A binder for this site on a bacterial HicB family antitoxin, part of a type II toxin-antitoxin system, faces a strongly acidic surface. Carboxylates project from a helix and the neighboring strands and loops, interspersed with small polar and aliphatic side chains, and burying them carries a desolvation cost. The binder is a nanobody, and every structure and binding effect described here is a computational prediction, with no experimental measurement behind it.

Target sequence: MLYRIPLVFTPQPEGGYTVTSPVLPELITEGDTLEEANANVRDALDAVLELYAEQRRPLPAGIAVPAQGEVVWSDSLVPCR

Starting nanobody sequence: QVQLQESGGGLVQAGGSLRLSCAASGSVFMLPRMGWYRQAPGKQRELVAHSNRVGYTKYADSVKGRFTISRDNAKNTVYLQMNSLKPEDTAVYYCNARRVLSPDEIVHYWGQGTQVTVSS

Predicted complex (target, then binder):
């Protein structure tokens, strides 16, 4: 089962990013680099999803990716060199 | 509200070692960044080291190679192993935690500080 969770990366004035999700209010994290922020997002997602399971809360509607044979659209942020 | 409790400070001879601990309590769910700052008399408080939950660390140049930060996420506790101490490391060491409340709102929490004194 795959979930597509939308993320918002907001640049910090001192450098780095704050990362939030419009569908998971508990998902708030940050990183000083894009790589760090992405690692922190993975850790935060695991923890938030575990919190939902522990509290027996349903996941937000519409984040599940259809399983069978369909194209999955994805975006990637990369630094300009 | 996050409360930070430091321990492990004291007096040590130059070249010696000391280990600081800081335990967080209160609203500690997913506390993203914890670390240490220090302030010597008459100087500005400066970063020593910080660590996030997944092992990304940062050190001040003056302590790199001598100090090691580590973290126990299950206990919400951060440690600072200080080796090869020098008199210029003498300062009050403050535990810090950083939480992002929104993209425009970042909160820092501070401990009361623990004195580290390095004698010649």
């Amino acid at each position: 089962m795959l979930y597509r969770i939308p993320l918002v990366f907001t640049p910090q004035p001192e450098g780095g990013y704050t990362v939030t999700s419009p569908v998971l209010p508990e998902l708030i994290t940050e990183g000083d680099t894009l790589e760090e922020a992405n690692a922190n997002v993975r850790d935060a997602l695991d923890a938030v999803l575990e919190l939902y399971a522990e509290q027996r809360r349903p996941l937000p509607a519409g984040i599940a990716v259809p399983a069978q044979g369909e194209v999955v659209w994805s975006d990637s942020l990369v630094p300009c060199r | 509200q996050v409360q930070l409790q430091e321990s492990g400070g004291g007096l040590v001879q130059a070249g010696g070692s000391l280990r600081l601990s800081c335990a967080a309590s209160g609203s500690v769910f997913m506390l993203p960044r914890m670390g240490w700052y220090r302030q010597a008399p008459g100087k500005q408080r400066e970063l020593v080291a910080h660590s996030n939950r997944v092992g990304y660390t940062k050190y001040a140049d003056s302590v790199k190679g001598r100090f090691t930060i580590s973290r126990d996420n299950a206990k919400n506790t951060v440690y600072l192993q200080m080796n090869s101490l020098k008199p210029e490391d003498t300062a009050v060491y403050y535990c810090n935690a950083r939480r992002v409340l929104s993209p425009d709102e970042i909160v820092h929490y501070w401990g009361q500080g623990t004195q580290v004194t390095v004698s010649s």

Numbering runs sequentially along each chain, not by an antibody scheme. All substitutions are in the nanobody, and each candidate is built on and compared with the reference, the best design so far.

With P to Q at position 103, in CDR3, predicted affinity comes out about even with the reference. The proline rests against target strand residues T10 and T20, whereas the glutamine hydrogen-bonds to T20 and loses T10. The polar gain may simply offset the lost packing, and P103 stays.

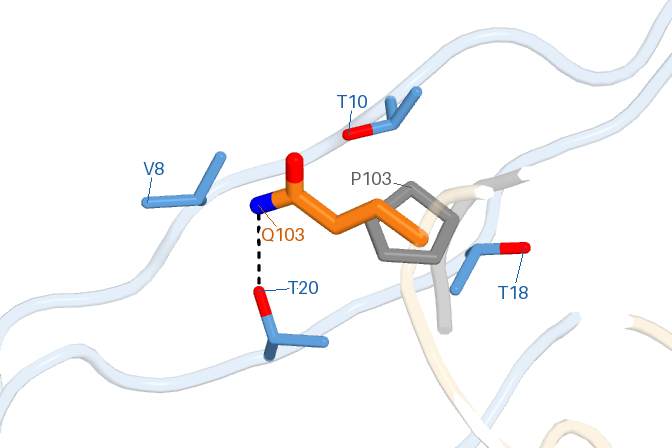
P to Q at position 103 beside target T10, T18 and T20, with the old side chain gray, the new one orange and target residues blue. The close-ups each come from a single predicted structure, whose polar contacts are dashed; the text counts only contacts that most of the models share.

For R to K at position 33 (CDR1) together with N to D at position 52 (CDR2), the computed binding verdict is favorable. R33 forms salt bridges with target D32 and E36; the lysine keeps the D32 bridge and lies against target E30. N52 hydrogen-bonds to target E36 and N40; the aspartate keeps the N40 bond but puts a negative charge near E36. Binder P32 and V54 gain contact with target E30 and N40, respectively, while binder Y56 leaves target A39. The added packing may outweigh the repulsion, though neither substitution can be credited alone. Both enter the reference.

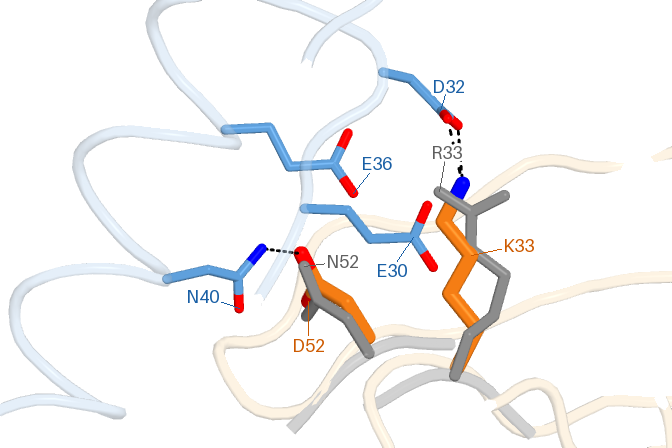
R to K at position 33 and N to D at position 52, with target E30, D32, E36 and N40.

With S to G at position 102 and E to G at position 105, the modelled hold on the target is looser. In CDR3, S102 only grazes target I28, and its replacement grazes target T18 and T20; position 105 has no stable contact in either form. Binder H50 gains a hydrogen bond to target D32. These contacts do not explain the loss, which may reflect a more flexible loop. The reference is unchanged.

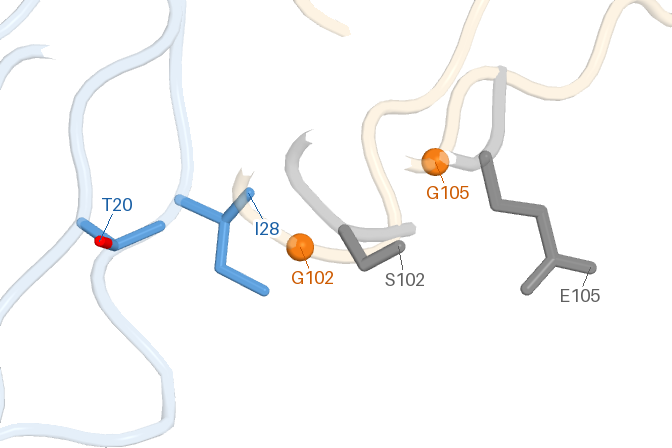
S to G at position 102 and E to G at position 105, with target T20 and I28.

The candidate with V to L at position 54 is predicted to bind worse than the reference. Both side chains sit on the target helix at A39, N40 and D43. With leucine, neighboring binder R53 loses its packing on D43, although binder H50 gains a hydrogen bond to target D32. The longer side chain may crowd this part of CDR2, and V54 is retained.

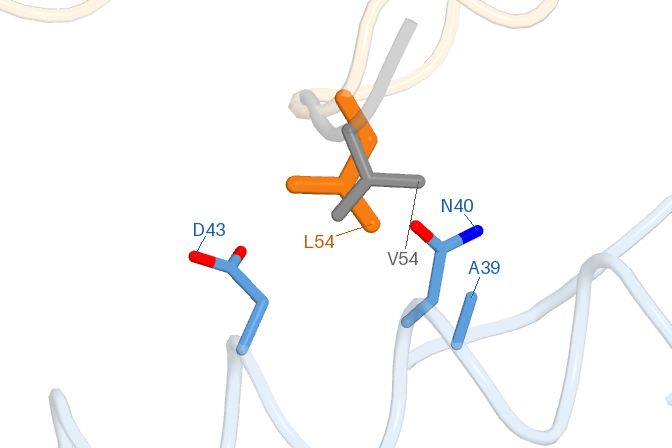
V to L at position 54, with target A39, N40 and D43.

Combining L to F at position 31 with P to N at position 32 puts predicted affinity far ahead. Neither residue at 31 contacts the target consistently, and both residues at 32 lie against target E30. Binder P103 gains packing on target T20, while binder F29 loses target A47 and binder M30 loses A44 and A47. The contacts offer little explanation for so large a gain; a change in CDR1 conformation is one possibility. The pair is carried forward.

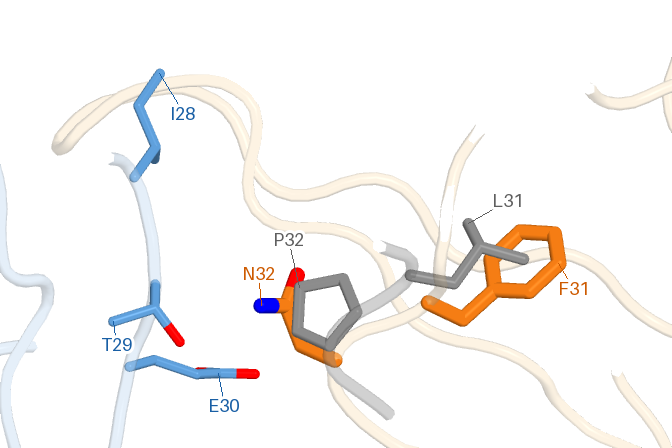
L to F at position 31 and P to N at position 32, with target I28, T29 and E30.

For N to F at position 32 with V to A at position 100, the predicted verdict is strongly unfavorable. In the reference, N32 meets target E30 and V100 covers target T18, I28 and E30. The candidate yields no reliable bound structure, so its contacts cannot be assessed. An aromatic ring beside a carboxylate and reduced cover over I28 are both plausible liabilities. Neither substitution is kept.

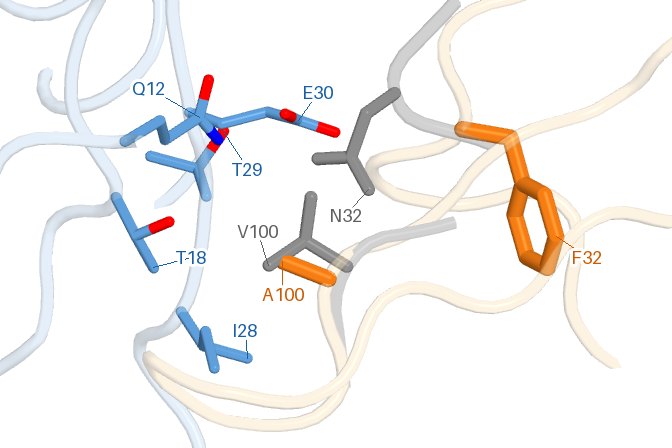
N to F at position 32 and V to A at position 100, with target T18, I28, T29 and E30.

After D to E at position 52 and I to V at position 106, the computed hold is much looser. The glutamate preserves the hydrogen bond to target N40 and adds one to the backbone of target D32, but its charge now approaches D32 as well as E36. Binder Y56 loses its packing on target E35, and the faint contact of binder I106 with target Q12 disappears. Extending an acid into this acidic cluster is a likely cost, although the pairing prevents firm attribution. The reference stands.

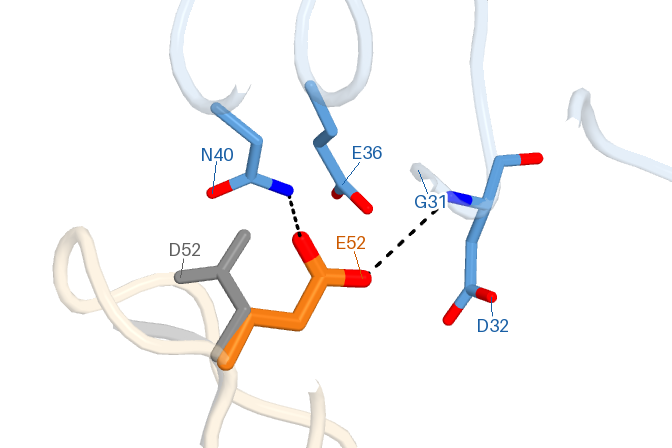
D to E at position 52, with target G31, D32, E36 and N40.

With Y to L at position 56, the nanobody is predicted to bind far worse. This CDR2 tyrosine hydrogen-bonds to target E35 and lies across E35 and E36, whereas leucine reaches only E36. The result suggests that the start of this helix needs the ring's reach and its hydroxyl donor, so Y56 remains.

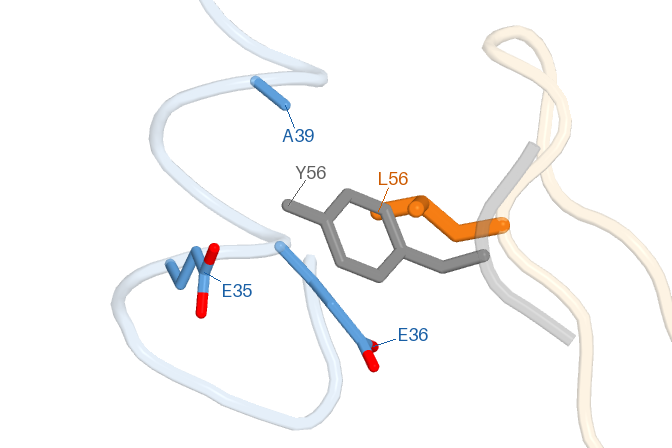
Y to L at position 56, with target E35, E36 and A39.

For N to L at position 32 alone, modelled affinity falls far behind the reference. Leucine keeps the contact with target E30 and adds target T29, so lost packing is not the cause. A polar amide probably suits the neighboring carboxylate, or the loop's shape, better than a hydrocarbon of similar size. N32 is kept.

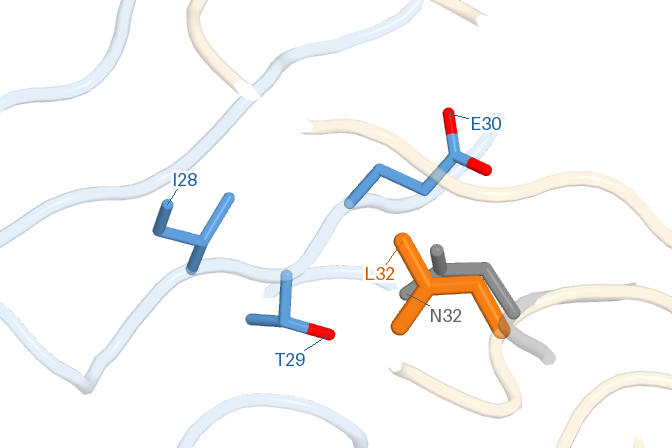
N to L at position 32, with target I28, T29 and E30.

Pairing Y to D at position 56 with S to N at position 102 gives a strongly unfavorable predicted verdict. The aspartate gives up the tyrosine's hydrogen bond and packing with target E35 and places like charge beside target E36. Position 102 stays peripheral, brushing target T18 but no longer I28. Position 56 is the likelier source of the loss, consistent with the leucine result there, and the pair is discarded.

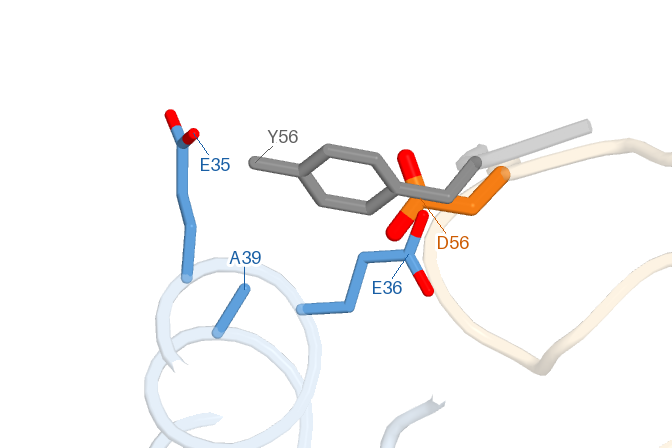
Y to D at position 56, with target E35, E36 and A39.

With D to G at position 52, the predicted hold is much weaker. Glycine removes the repulsion with target E36, which it now scarcely reaches, but also the hydrogen bond to target N40. Binder Y56 picks up target A39. The aspartate's bond, or its support of the loop, appears to be worth more than its charge costs, and D52 stays.

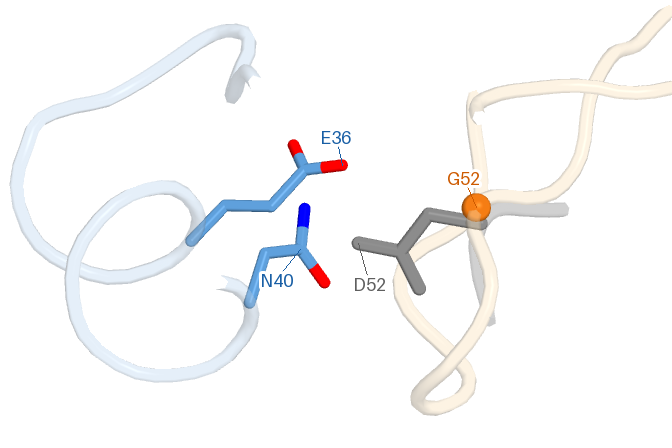
D to G at position 52, with target E36 and N40.

The candidate with M to R at position 30 is expected to bind better. By this stage the CDR1 methionine has no persistent target contact. Arginine forms a salt bridge with target D43, hydrogen-bonds to its backbone and rests on target A47. Its long aliphatic stem and cationic tip plausibly match this stretch of helix, where an acid lies beside alanines. This candidate becomes the reference.

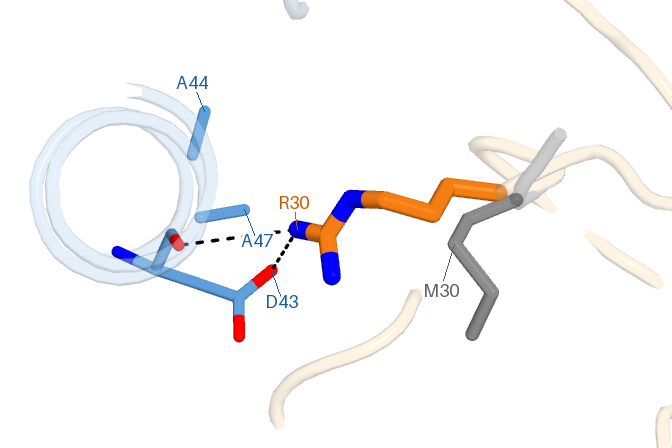
M to R at position 30, with target D43, A44 and A47.

With N to P at position 32 and K to R at position 33, both returns to the starting residues, predicted affinity comes out far behind. Position 32 still meets target E30, and position 33 still bridges to target D32. Binder R53 and V100 even gain packing, on target D43 and T18, respectively. The contacts do not account for the loss, although proline's backbone constraint and lack of a donor may matter. N32 and K33 remain.

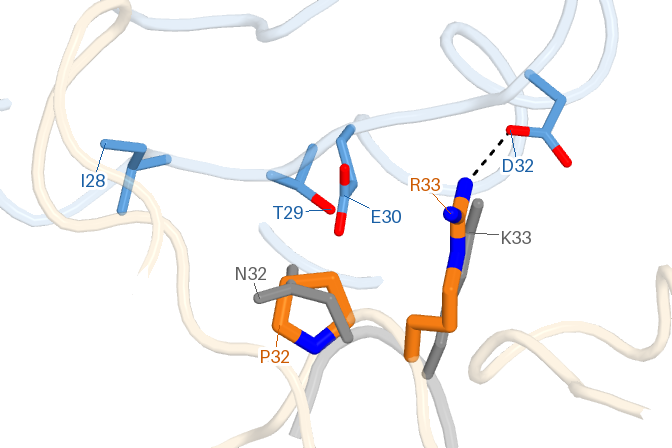
N to P at position 32 and K to R at position 33, with target I28, T29, E30 and D32.

For R to Y at position 53 with V to I at position 100, the modelled verdict is strongly unfavorable. Tyrosine touches target D43 but cannot reproduce the arginine's salt bridge. Isoleucine keeps target I28 and exchanges E30 for T18. Binder R30 loses target A47, while binder Y56 gains target A39. The missing charge pair is a plausible cause, but it is not tested separately. Neither substitution is adopted.

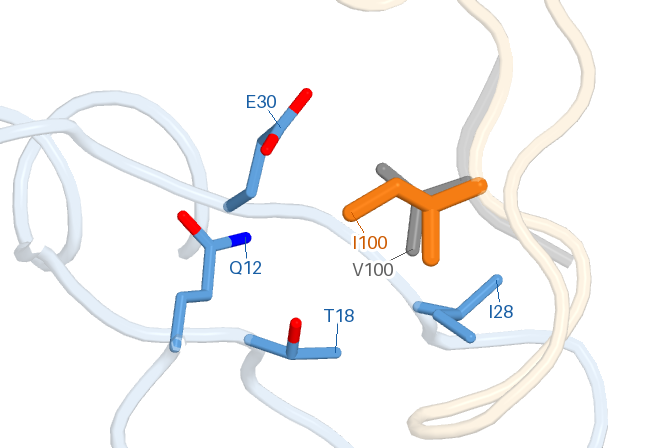
V to I at position 100, with target Q12, T18, I28 and E30.

With L to F at position 101, the computed hold is neither appreciably firmer nor looser. Both side chains only skim target I28, so the ring apparently finds no additional surface to bury. The reference keeps L101.

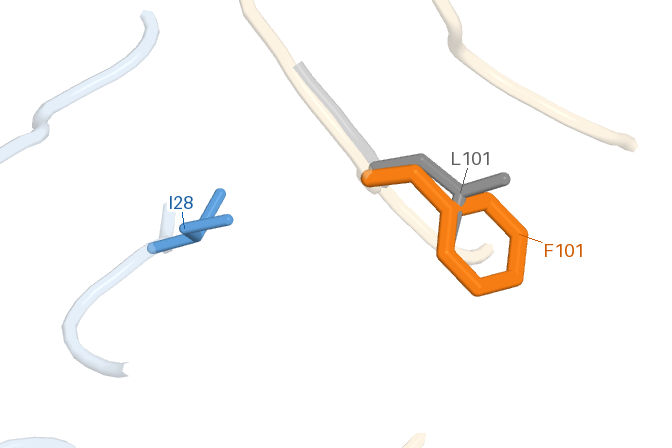
L to F at position 101, with target I28.

The candidate with V to T at position 54 and R to Y at position 98 is predicted to bind far worse. Threonine preserves the valine's contacts with target A39, N40 and D43 and adds a hydrogen bond to N40. Tyrosine still lies against target E30 but forfeits the arginine's salt bridges to E14 and E30. Binder K33 gains bridges to target E30 and E36, evidently without making up the deficit. Loss of the CDR3 cation is the more likely explanation, though threonine may contribute, and the reference is retained.

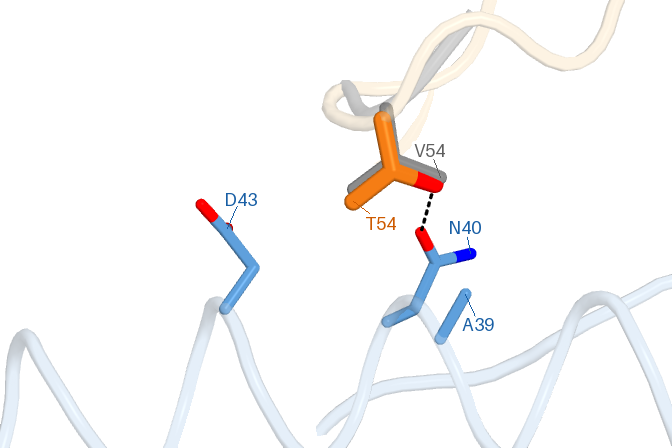
V to T at position 54, with target A39, N40 and D43.

The best design overall is therefore the candidate that introduces R30, which also carries F31, N32, K33 and D52. It has a confidently modelled interface and is predicted to bind far better than the starting nanobody.

Final nanobody sequence: QVQLQESGGGLVQAGGSLRLSCAASGSVFRFNKMGWYRQAPGKQRELVAHSDRVGYTKYADSVKGRFTISRDNAKNTVYLQMNSLKPEDTAVYYCNARRVLSPDEIVHYWGQGTQVTVSS

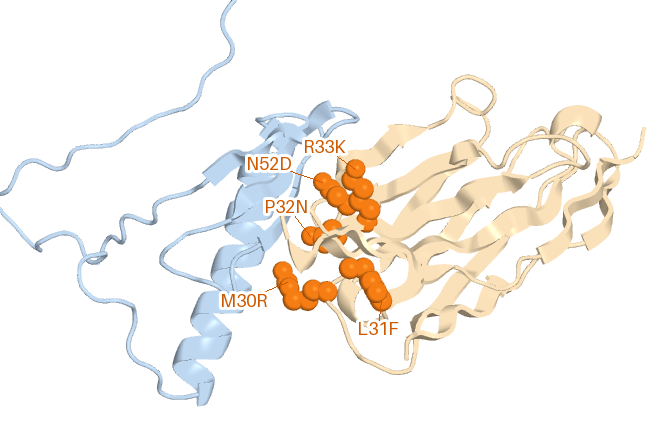
The final complex, with the target pale blue, the nanobody pale orange and side chains that differ from the start shown as orange spheres.

The predictions favor a binder that meets this target's carboxylates with well-placed cations: R30 and R53 at target D43, K33 at target D32, and R98 at target E14 and E30. Of these, only R30 is tested in isolation. They also favor specific polar side chains, with binder Y56 bonding to target E35, N32 beside target E30, and D52 bonding to target N40 despite the nearby negative charge. Compact nonpolar residues complete the interface, with binder V54 on the helix and V100 and P103 on the strands. F31 accompanies a large predicted gain without a steady contact of its own, while positions 101 and 103 tolerate the alternatives tried.

The clearest things to avoid are leucine at binder positions 32, 54 or 56 and glycine at 52. Paired substitutions also argue against replacing R53 or R98 with tyrosine, lengthening the acid at 52, placing an acid at 56, and introducing glycines at 102 and 105.